The target is Spx, a transcriptional regulator from Bacillales.

Target sequence: MVTIYTAPNCLSSKKAKAWLEENNILYVERRIENLTIEEVKLIVGKTEEGLSEIISTRSNSYKKLEFDIEAASIQKLFRIICENPNFLRSPIIMDKKRLLSGYNETEIRRFLPRRVRKFLLEQAQLSFS

Starting binder: QLYDLYLELKKLAKKKGNKKAEEFTIQFKVYKEDPDEDEDEEDKEKKKKESEKVLEKAIKSLQ

Here is the predicted structure of the unmutated complex.
Amino acid sequence: MVTIYTAPNCLSSKKAKAWLEENNILYVERRIENLTIEEVKLIVGKTEEGLSEIISTRSNSYKKLEFDIEAASIQKLFRIICENPNFLRSPIIMDKKRLLSGYNETEIRRFLPRRVRKFLLEQAQLSFS
Amino acid sequence: QLYDLYLELKKLAKKKGNKKAEEFTIQFKVYKEDPDEDEDEEDKEKKKKESEKVLEKAIKSLQ
């Protein structure tokens, strides 16, 4: 089950949903403004490089808050997101195994079924000469 | 070593402008991120060696 966390008026969120639908991937959409603390914990736990992977460091919210990524608690992060949903990057795409922050047309392919990914690798190998 | 070969192939494919090689590197990364949980350590090592040979052959073909 794929979950996509979206923001309103976000082109990248629209592109990600369109891609999932085109590839027949079932997903549940959640608005970032409606995140629970449990969802924030899950998202943080799936980052590979930490909070920098999911925080929109170019947002006005980030700059105004002088947020210390390395010292942040999950409770503090949750409160900031509740008050400033644009503090997170959008979309955040997640399943049981992995997380992708933002729309990336190559990285989003990780959410394809394993058999489909294997087939595509085999076709790419055959096409490559 | 596998990751280093992947990075080398990725750089070379981009430098040469070979779109099929670039597509292969994308699909290789995407598939290898999710190994089969049911495989024992011997099968994983065998597949790793096979993958290294594939990447080495691909690099040579672009040079």
């Amino acid at each position: 089950m794929v979950t996509i966390y979206t923001a309103p008026n976000c082109l990248s969120s629209k592109k990600a949903k369109a891609w999932l639908e085109e590839n027949n991937i079932l997903y549940v959409e959640r608005r970032i403004e409606n995140l629970t603390i449990e969802e924030v914990k899950l998202i943080v736990g799936k980052t590979e490089e930490g909070l920098s992977e999911i925080i929109s460091t170019r947002s006005n919210s980030y700059k105004k808050l002088e947020f210390d990524i390395e010292a942040a608690s999950i409770q503090k992060l949750f409160r900031i997101i509740c008050e400033n949903p644009n503090f997170l990057r959008s979309p955040i795409i997640m399943d049981k195994k992995r997380l992708l922050s933002g729309y990336n047309e190559t990285e989003i392919r990780r959410f394809l079924p394993r058999r489909v990914r294997k087939f595509l690798l085999e076709q790419a190998q055959l096409s490559f000469s | 070593q596998l990751y280093d070969l992947y990075l080398e192939l990725k750089k070379l494919a981009k430098k040469k402008g070979n779109k099929k090689a670039e597509e292969f590197t994308i699909q290789f990364k995407v598939y290898k991120e999710d190994p089969d949980e049911d495989e024992d350590e011997e099968d994983k090592e065998k597949k790793k060696k096979e993958s290294e040979k594939v990447l080495e052959k691909a690099i040579k073909s672009l040079q």

The structures and binding effects described here, however plausible, are computed and not measured.

Does the A58F, S61K mutant outperform the starting binder?

Prediction: Yes, it outperforms and becomes the running best. Both substitutions lie in the binder's third helix. Ala58 touches only the target's Phe128, whereas the larger Phe58 also reaches Gln125. Ser61 merely grazes Phe128, but Lys61 lies against it and hydrogen-bonds to the backbone of Phe128 and Ser129. Either substitution could explain the gain. (Throughout, residues numbered 97 and above are the target's, and lower numbers are the binder's.)

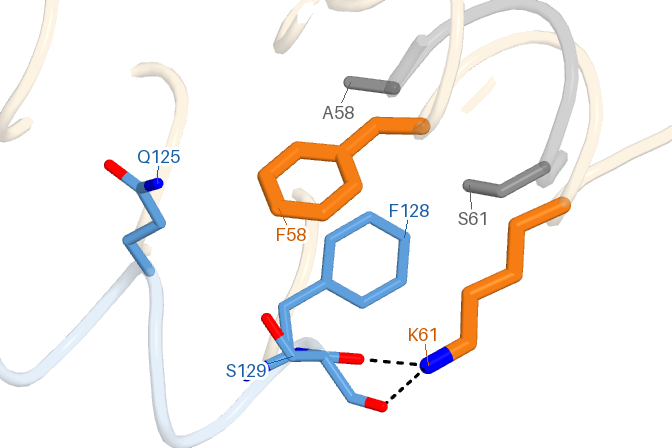
A58F and S61K near Gln125, Phe128 and Ser129, with old side chains gray, new ones orange and target residues blue. These views use one predicted model apiece and draw its polar contacts as dashes; the description keeps to bonds found in a majority of the models.

Imagine a mutant differing from the running best only by I26D, Y31F and P35E. How would its affinity compare?

Prediction: Lower affinity, with a different pose. In the second helix, Asp26 loses isoleucine's packing against the target's Thr106 and Arg109. Phe31 lacks the hydroxyl of Tyr31, loses its hydrogen bond to Arg114 and shifts toward Arg109, Leu112 and Leu120. A new salt bridge from Glu35 to Arg117 apparently cannot compensate.

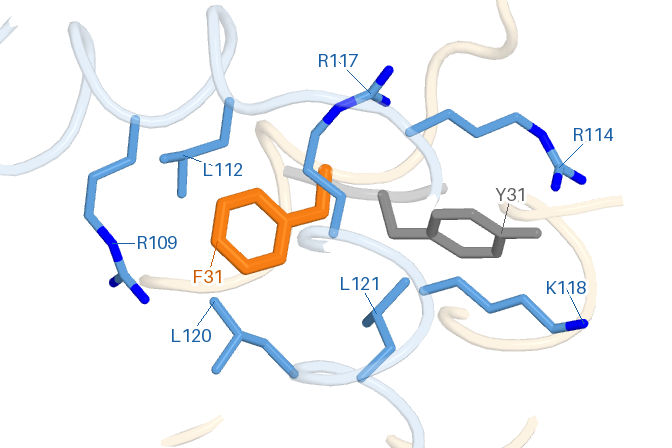
Y31F among target residues including Arg109, Arg114, Arg117 and Leu121.

What's the likely effect of Q27N with K47E?

Prediction: Likely a gain in binding, and both are kept. The shorter Asn27 gives up the target's Ala124, retains Leu120 and Leu121, and adds a hydrogen bond to Arg109. Position 47 makes no lasting contact either way, though its new negative charge may suit this basic surface.

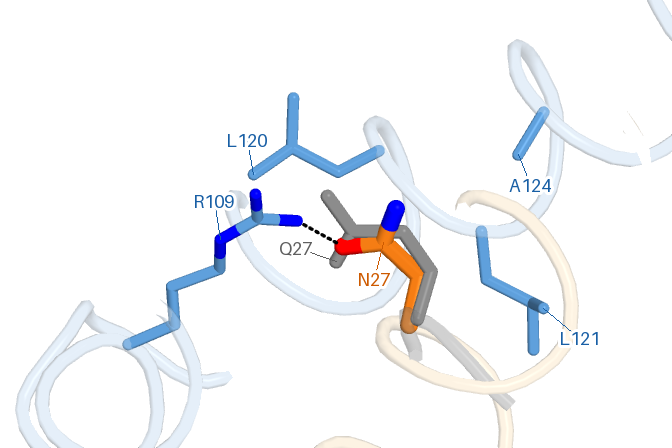
Q27N beside Arg109, Leu120, Leu121 and Ala124.

Suppose D34Q and F58G were introduced. What would happen to binding?

Prediction: Probably little change, so the running best stands. In the binder's loop, neutral Gln34 trades salt bridges with the target's Lys97, Arg98 and Arg117 for packing and a hydrogen bond to the Arg110 backbone. Gly58 nearly loses Phe128, but the binder's Phe24 now meets it, perhaps cushioning the loss.

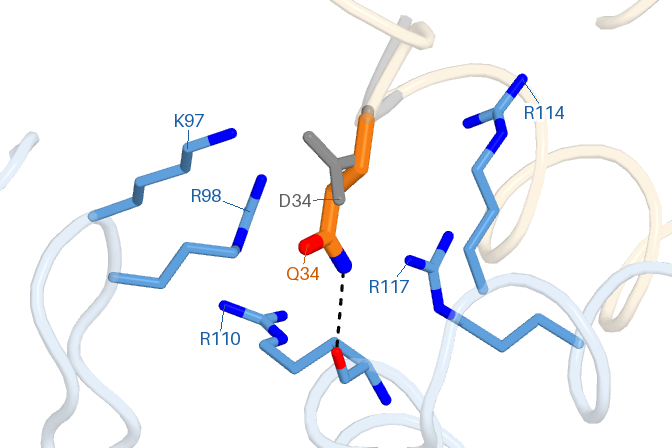
D34Q with Lys97, Arg98, Arg110, Arg114 and Arg117.

Does the E23Q, F24L mutant outperform the running best?

Prediction: No, it underperforms badly. Neutralizing Glu23 removes a salt bridge to the target's Arg109. Next door in the second helix, Leu24 keeps Ala124 and Gln125 and gains Phe128, but loses Leu121, which the aromatic ring covers. Either loss could matter.

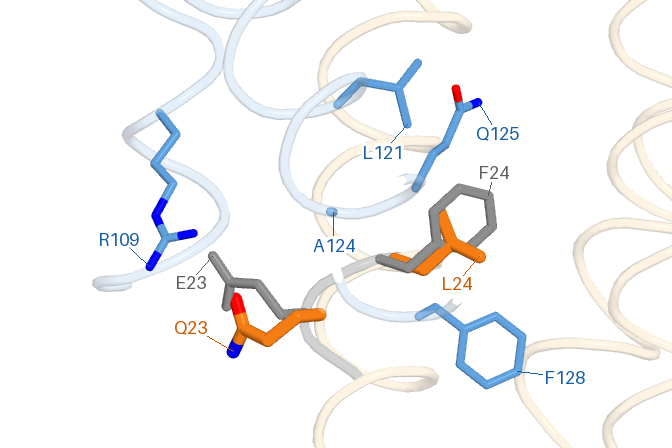
F24L and E23Q with Arg109, Leu121, Ala124, Gln125 and Phe128.

Imagine the running best with K29R, V30F and S51H. How would its affinity compare?

Prediction: Roughly unchanged, and none is carried forward. Val30 rests on the target's Arg109 and Arg117, while Phe30 spreads across Thr106, Glu107, Arg109 and Arg110. Arg29 preserves a salt bridge to Glu107 but sits near the like-charged Arg110, and His51 only brushes Leu121. Asn27 loses its hydrogen bond, so gains and losses may cancel.

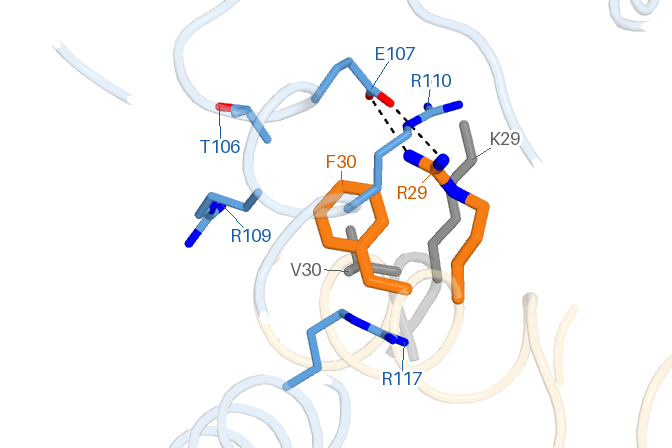
V30F and K29R near Thr106, Glu107, Arg109, Arg110 and Arg117.

What's the likely effect of I26V with K61L?

Prediction: Likely no real change, so the running best stays. The smaller Val26 still covers the target's Thr106 and Arg109. Leu61 abandons all of lysine's contacts at the target's C-terminus, suggesting that they are dispensable here.

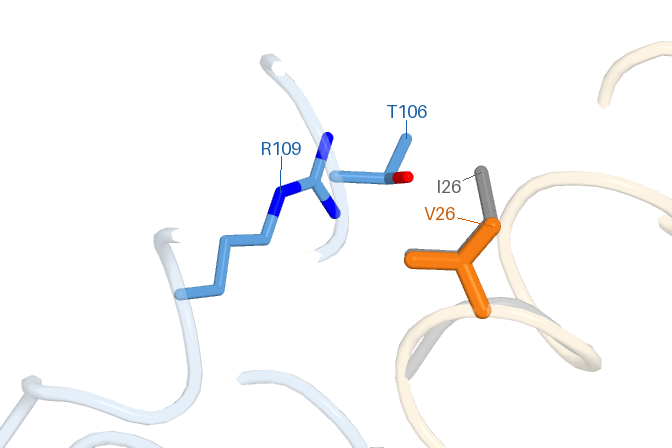
I26V against Thr106 and Arg109.

Suppose A21Y and E33D were introduced. What would happen to binding?

Prediction: It would probably weaken sharply, and no reliable pose emerges. Ala21 sits against the target's Phe128, where tyrosine may be too bulky. Aspartate may be too short to keep the salt bridge from Glu33 to Arg110. Without a pose, both explanations are guesses.

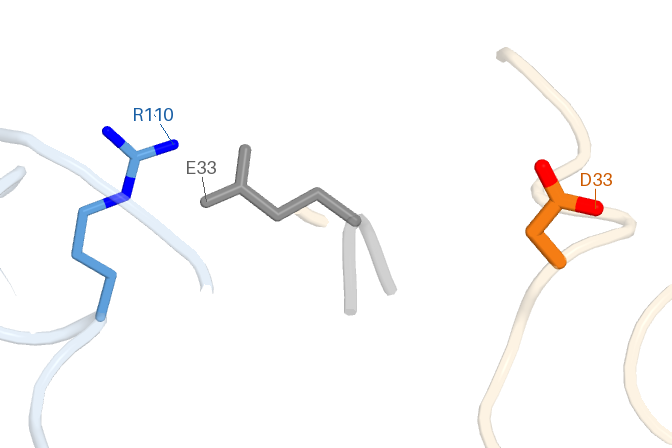
E33D near Arg110, with the mutant laid onto the earlier pose.

Does the E23Q, F28M, Y31R mutant outperform the running best?

Prediction: No, it falls far behind, and its placement is uncertain. The substitutions remove the acid paired with the target's Arg109 and two rings resting on Leu121. Arg31 would also bring positive charge toward Arg114, Arg117 and Lys118, where repulsion is plausible.

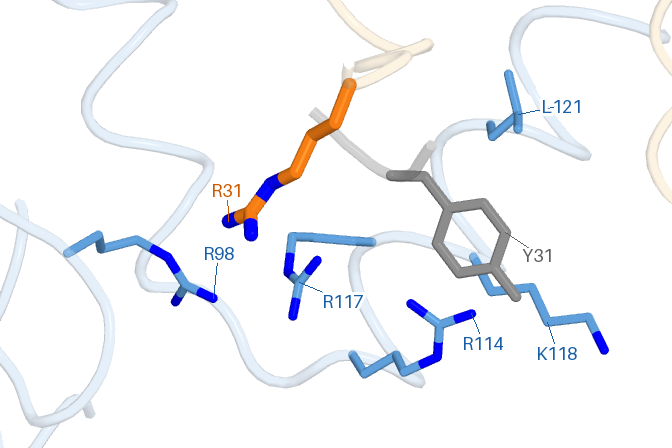
Y31R laid onto the earlier pose, near Arg114, Arg117, Lys118 and Leu121.

Imagine the running best with N18K and F24L. How would its affinity compare?

Prediction: Much lower affinity. Asn18, in a binder loop, hardly touches the target, and Lys18 makes no stable contact. Leu24 again exchanges the target's Leu121 for Phe128. Two large losses sharing F24L point toward the missing ring, although it never changes alone.

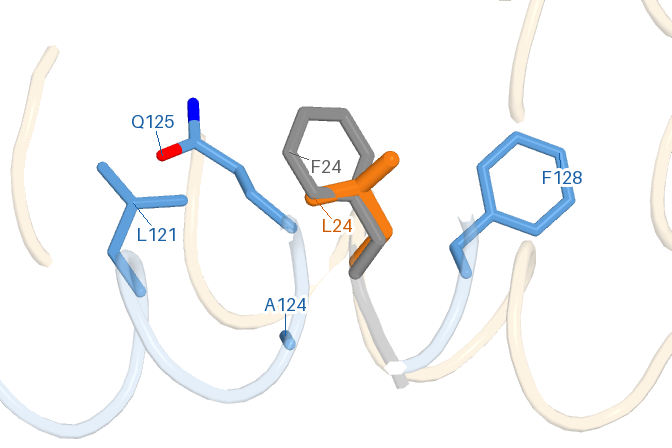
F24L with Leu121, Ala124, Gln125 and Phe128.

What's the likely effect of V30F, K32Y and S51H?

Prediction: Likely a gain in binding, making this the running best. Phe30 again spans the target's Thr106, Glu107, Arg109 and Arg110, keeping the backbone hydrogen bond to Arg117. Tyr32 and His51 make little or no contact, while Tyr31 adds a backbone hydrogen bond to Arg114. The earlier mutant with V30F and S51H only tied, so retaining Lys29 or replacing Lys32 seems to matter. Shedding positive charge may help, but the contacts do not settle it.

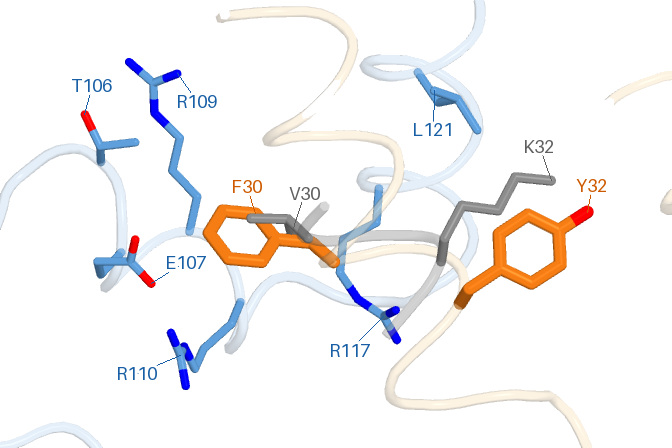
V30F and K32Y with target residues including Thr106, Arg109, Arg110 and Leu121.

Suppose Y31T and E39D were introduced. What would happen to binding?

Prediction: It would probably weaken greatly. Thr31 still touches the target's Lys118 and Leu121 but loses tyrosine's packing and hydrogen bonds with Arg114. In the loop, the shorter Asp39 drops the salt bridge that Glu39 makes to that same arginine.

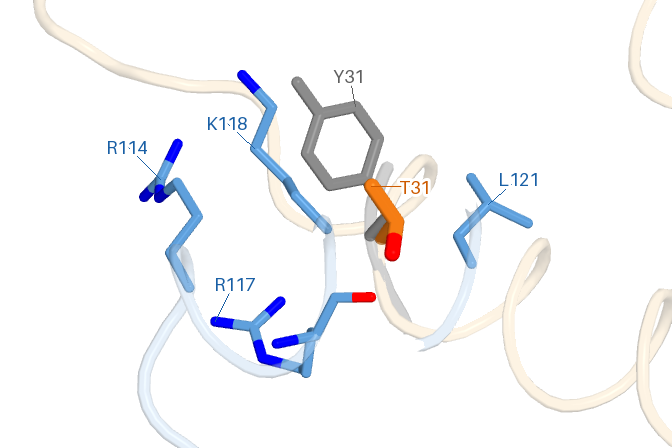
Y31T with Arg114, Arg117, Lys118 and Leu121.

Does the Y31T, D36P mutant outperform the running best?

Prediction: No, it underperforms by a wide margin. Pro36 lies against the target's Arg114, as Asp36 does. Thr31 finds the Arg117 backbone but loses Arg114 and Lys118. With Glu39 unchanged this time, suspicion falls more heavily on the loss of tyrosine.

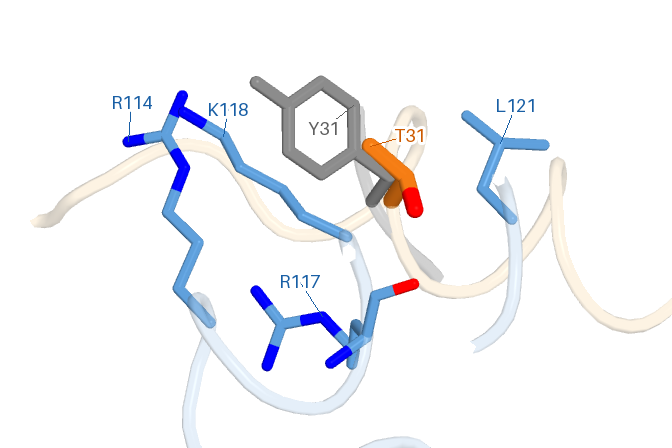
Y31T near Arg114, Arg117, Lys118 and Leu121.

Imagine the running best with K29H and D36N. How would its affinity compare?

Prediction: Lower affinity. His29 removes a positive charge from beside the target's Arg110 but makes no lasting contact, and Asn36 still rests on Arg114. The contacts do not explain the drop, though neutralizing an acid beside arginine may contribute.

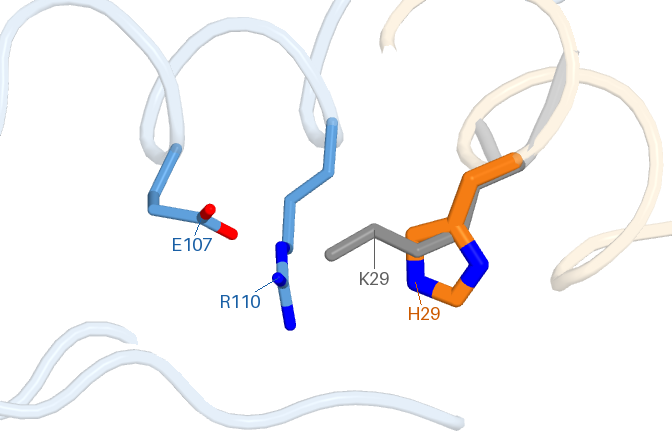
K29H near Glu107 and Arg110.

What's the likely effect of E23R, Y31P and L62I?

Prediction: Likely a large loss, with no dependable pose. Arg23 reverses the charge facing the target's Arg109. Pro31 removes the aromatic ring and may distort the second helix, while Ile62 reshapes a contact with Phe128. Their effects cannot be separated.

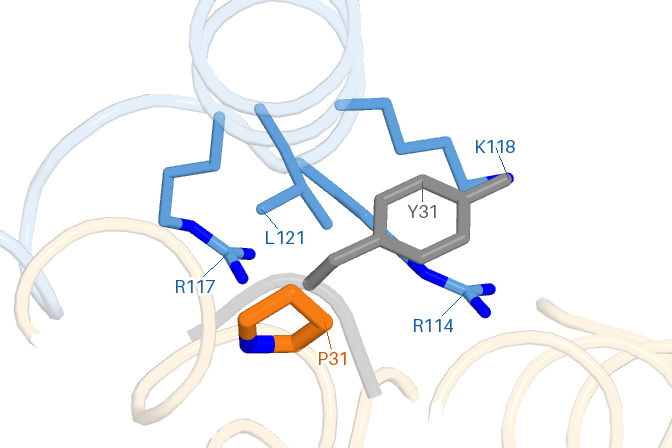
Y31P with Arg114, Arg117, Lys118 and Leu121.

Suppose F28Y and E37A were introduced. What would happen to binding?

Prediction: It would probably weaken. Tyr28 meets the target's Leu121 as Phe28 does, but its hydroxyl may fit this nonpolar spot poorly. Ala37 removes a loop acid that only skims Lys97. Elsewhere, Glu33 loses its salt bridge to Arg98, so the cause may be indirect.

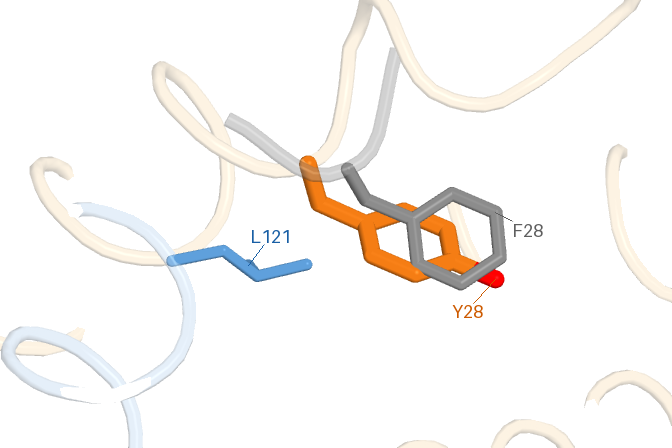
F28Y against Leu121.

Does the F24I, Y31F, P35V mutant outperform the running best?

Prediction: No, it underperforms. Like leucine, Ile24 loses the target's Leu121. Phe31 retains tyrosine's packing and backbone hydrogen bond, but not the side-chain hydrogen bond to Arg114. Position 35 stays peripheral. The drop is smaller than with either Thr31 mutant, hinting that the ring itself is valuable.

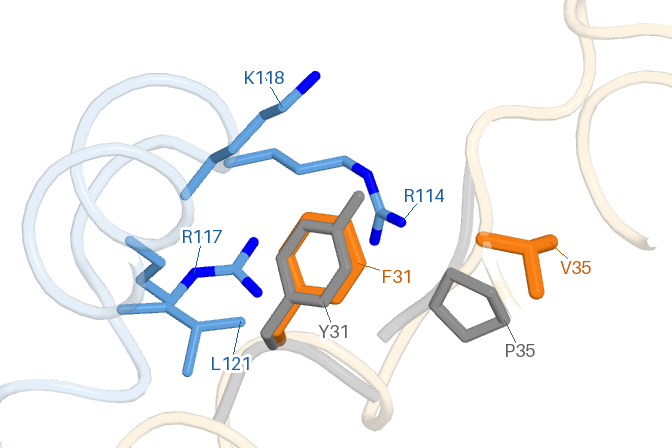
Y31F and P35V with Arg114, Arg117, Lys118 and Leu121.

Imagine the running best with F28G, D36G and E47G. How would its affinity compare?

Prediction: Far lower affinity. Gly28 almost loses the target's Leu121, Gly36 scarcely reaches Arg114, and Gly47 gives up a faint contact with Lys118. Glycine may also destabilize the helices that hold positions 28 and 47.

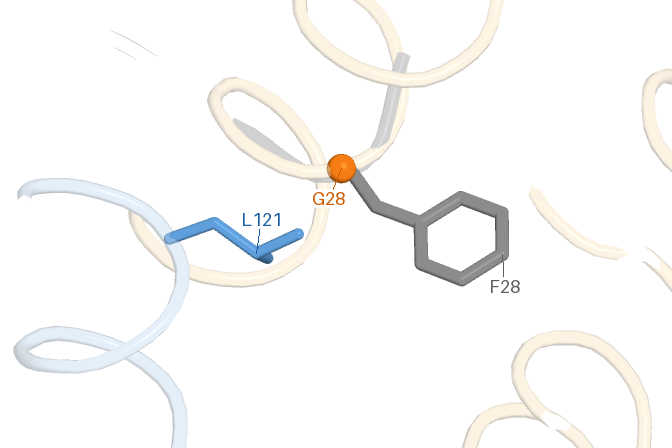
F28G beside Leu121.

The best design overall carries Q27N, V30F, K32Y, K47E, S51H, A58F and S61K. It has a confidently modelled interface and is predicted to bind far better than the starting binder.

Final binder: QLYDLYLELKKLAKKKGNKKAEEFTINFKFYYEDPDEDEDEEDKEKEKKEHEKVLEKFIKKLQ

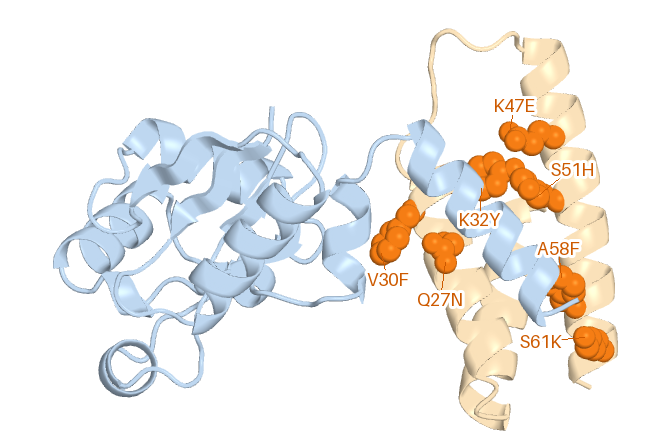
The final complex, with the target pale blue, the binder pale orange and side chains that differ from the start as orange spheres.

Against Spx, the predictions favor an aromatic second helix supported by acidic residues. The binder's Phe24, Phe28 and Tyr31 surround the target's Leu121, with Tyr31 also hydrogen-bonding to Arg114. Every mutant altering one of these three fares worse, although always alongside other substitutions. Asn27 fits against Leu120 and Leu121, and Phe30 covers the stretch from Thr106 to Arg110, though its benefit appears to depend on its neighbors.

The target's basic surface appears to suit acids: Glu23 for Arg109, Glu33 for Arg98 and Arg110, and Glu39 for Arg114. Asp34 also forms salt bridges, but glutamine seems tolerated there. Phe58 and Lys61 add contacts around Phe128, yet each can be replaced with little predicted change in the combinations tried.

The predictions argue against aliphatic replacements at 24, glycine at 28 and anything tried in place of Tyr31. More tentatively, they discourage bulk at 21, aspartate at 26, and shortening or removing the glutamates that face the target's arginines.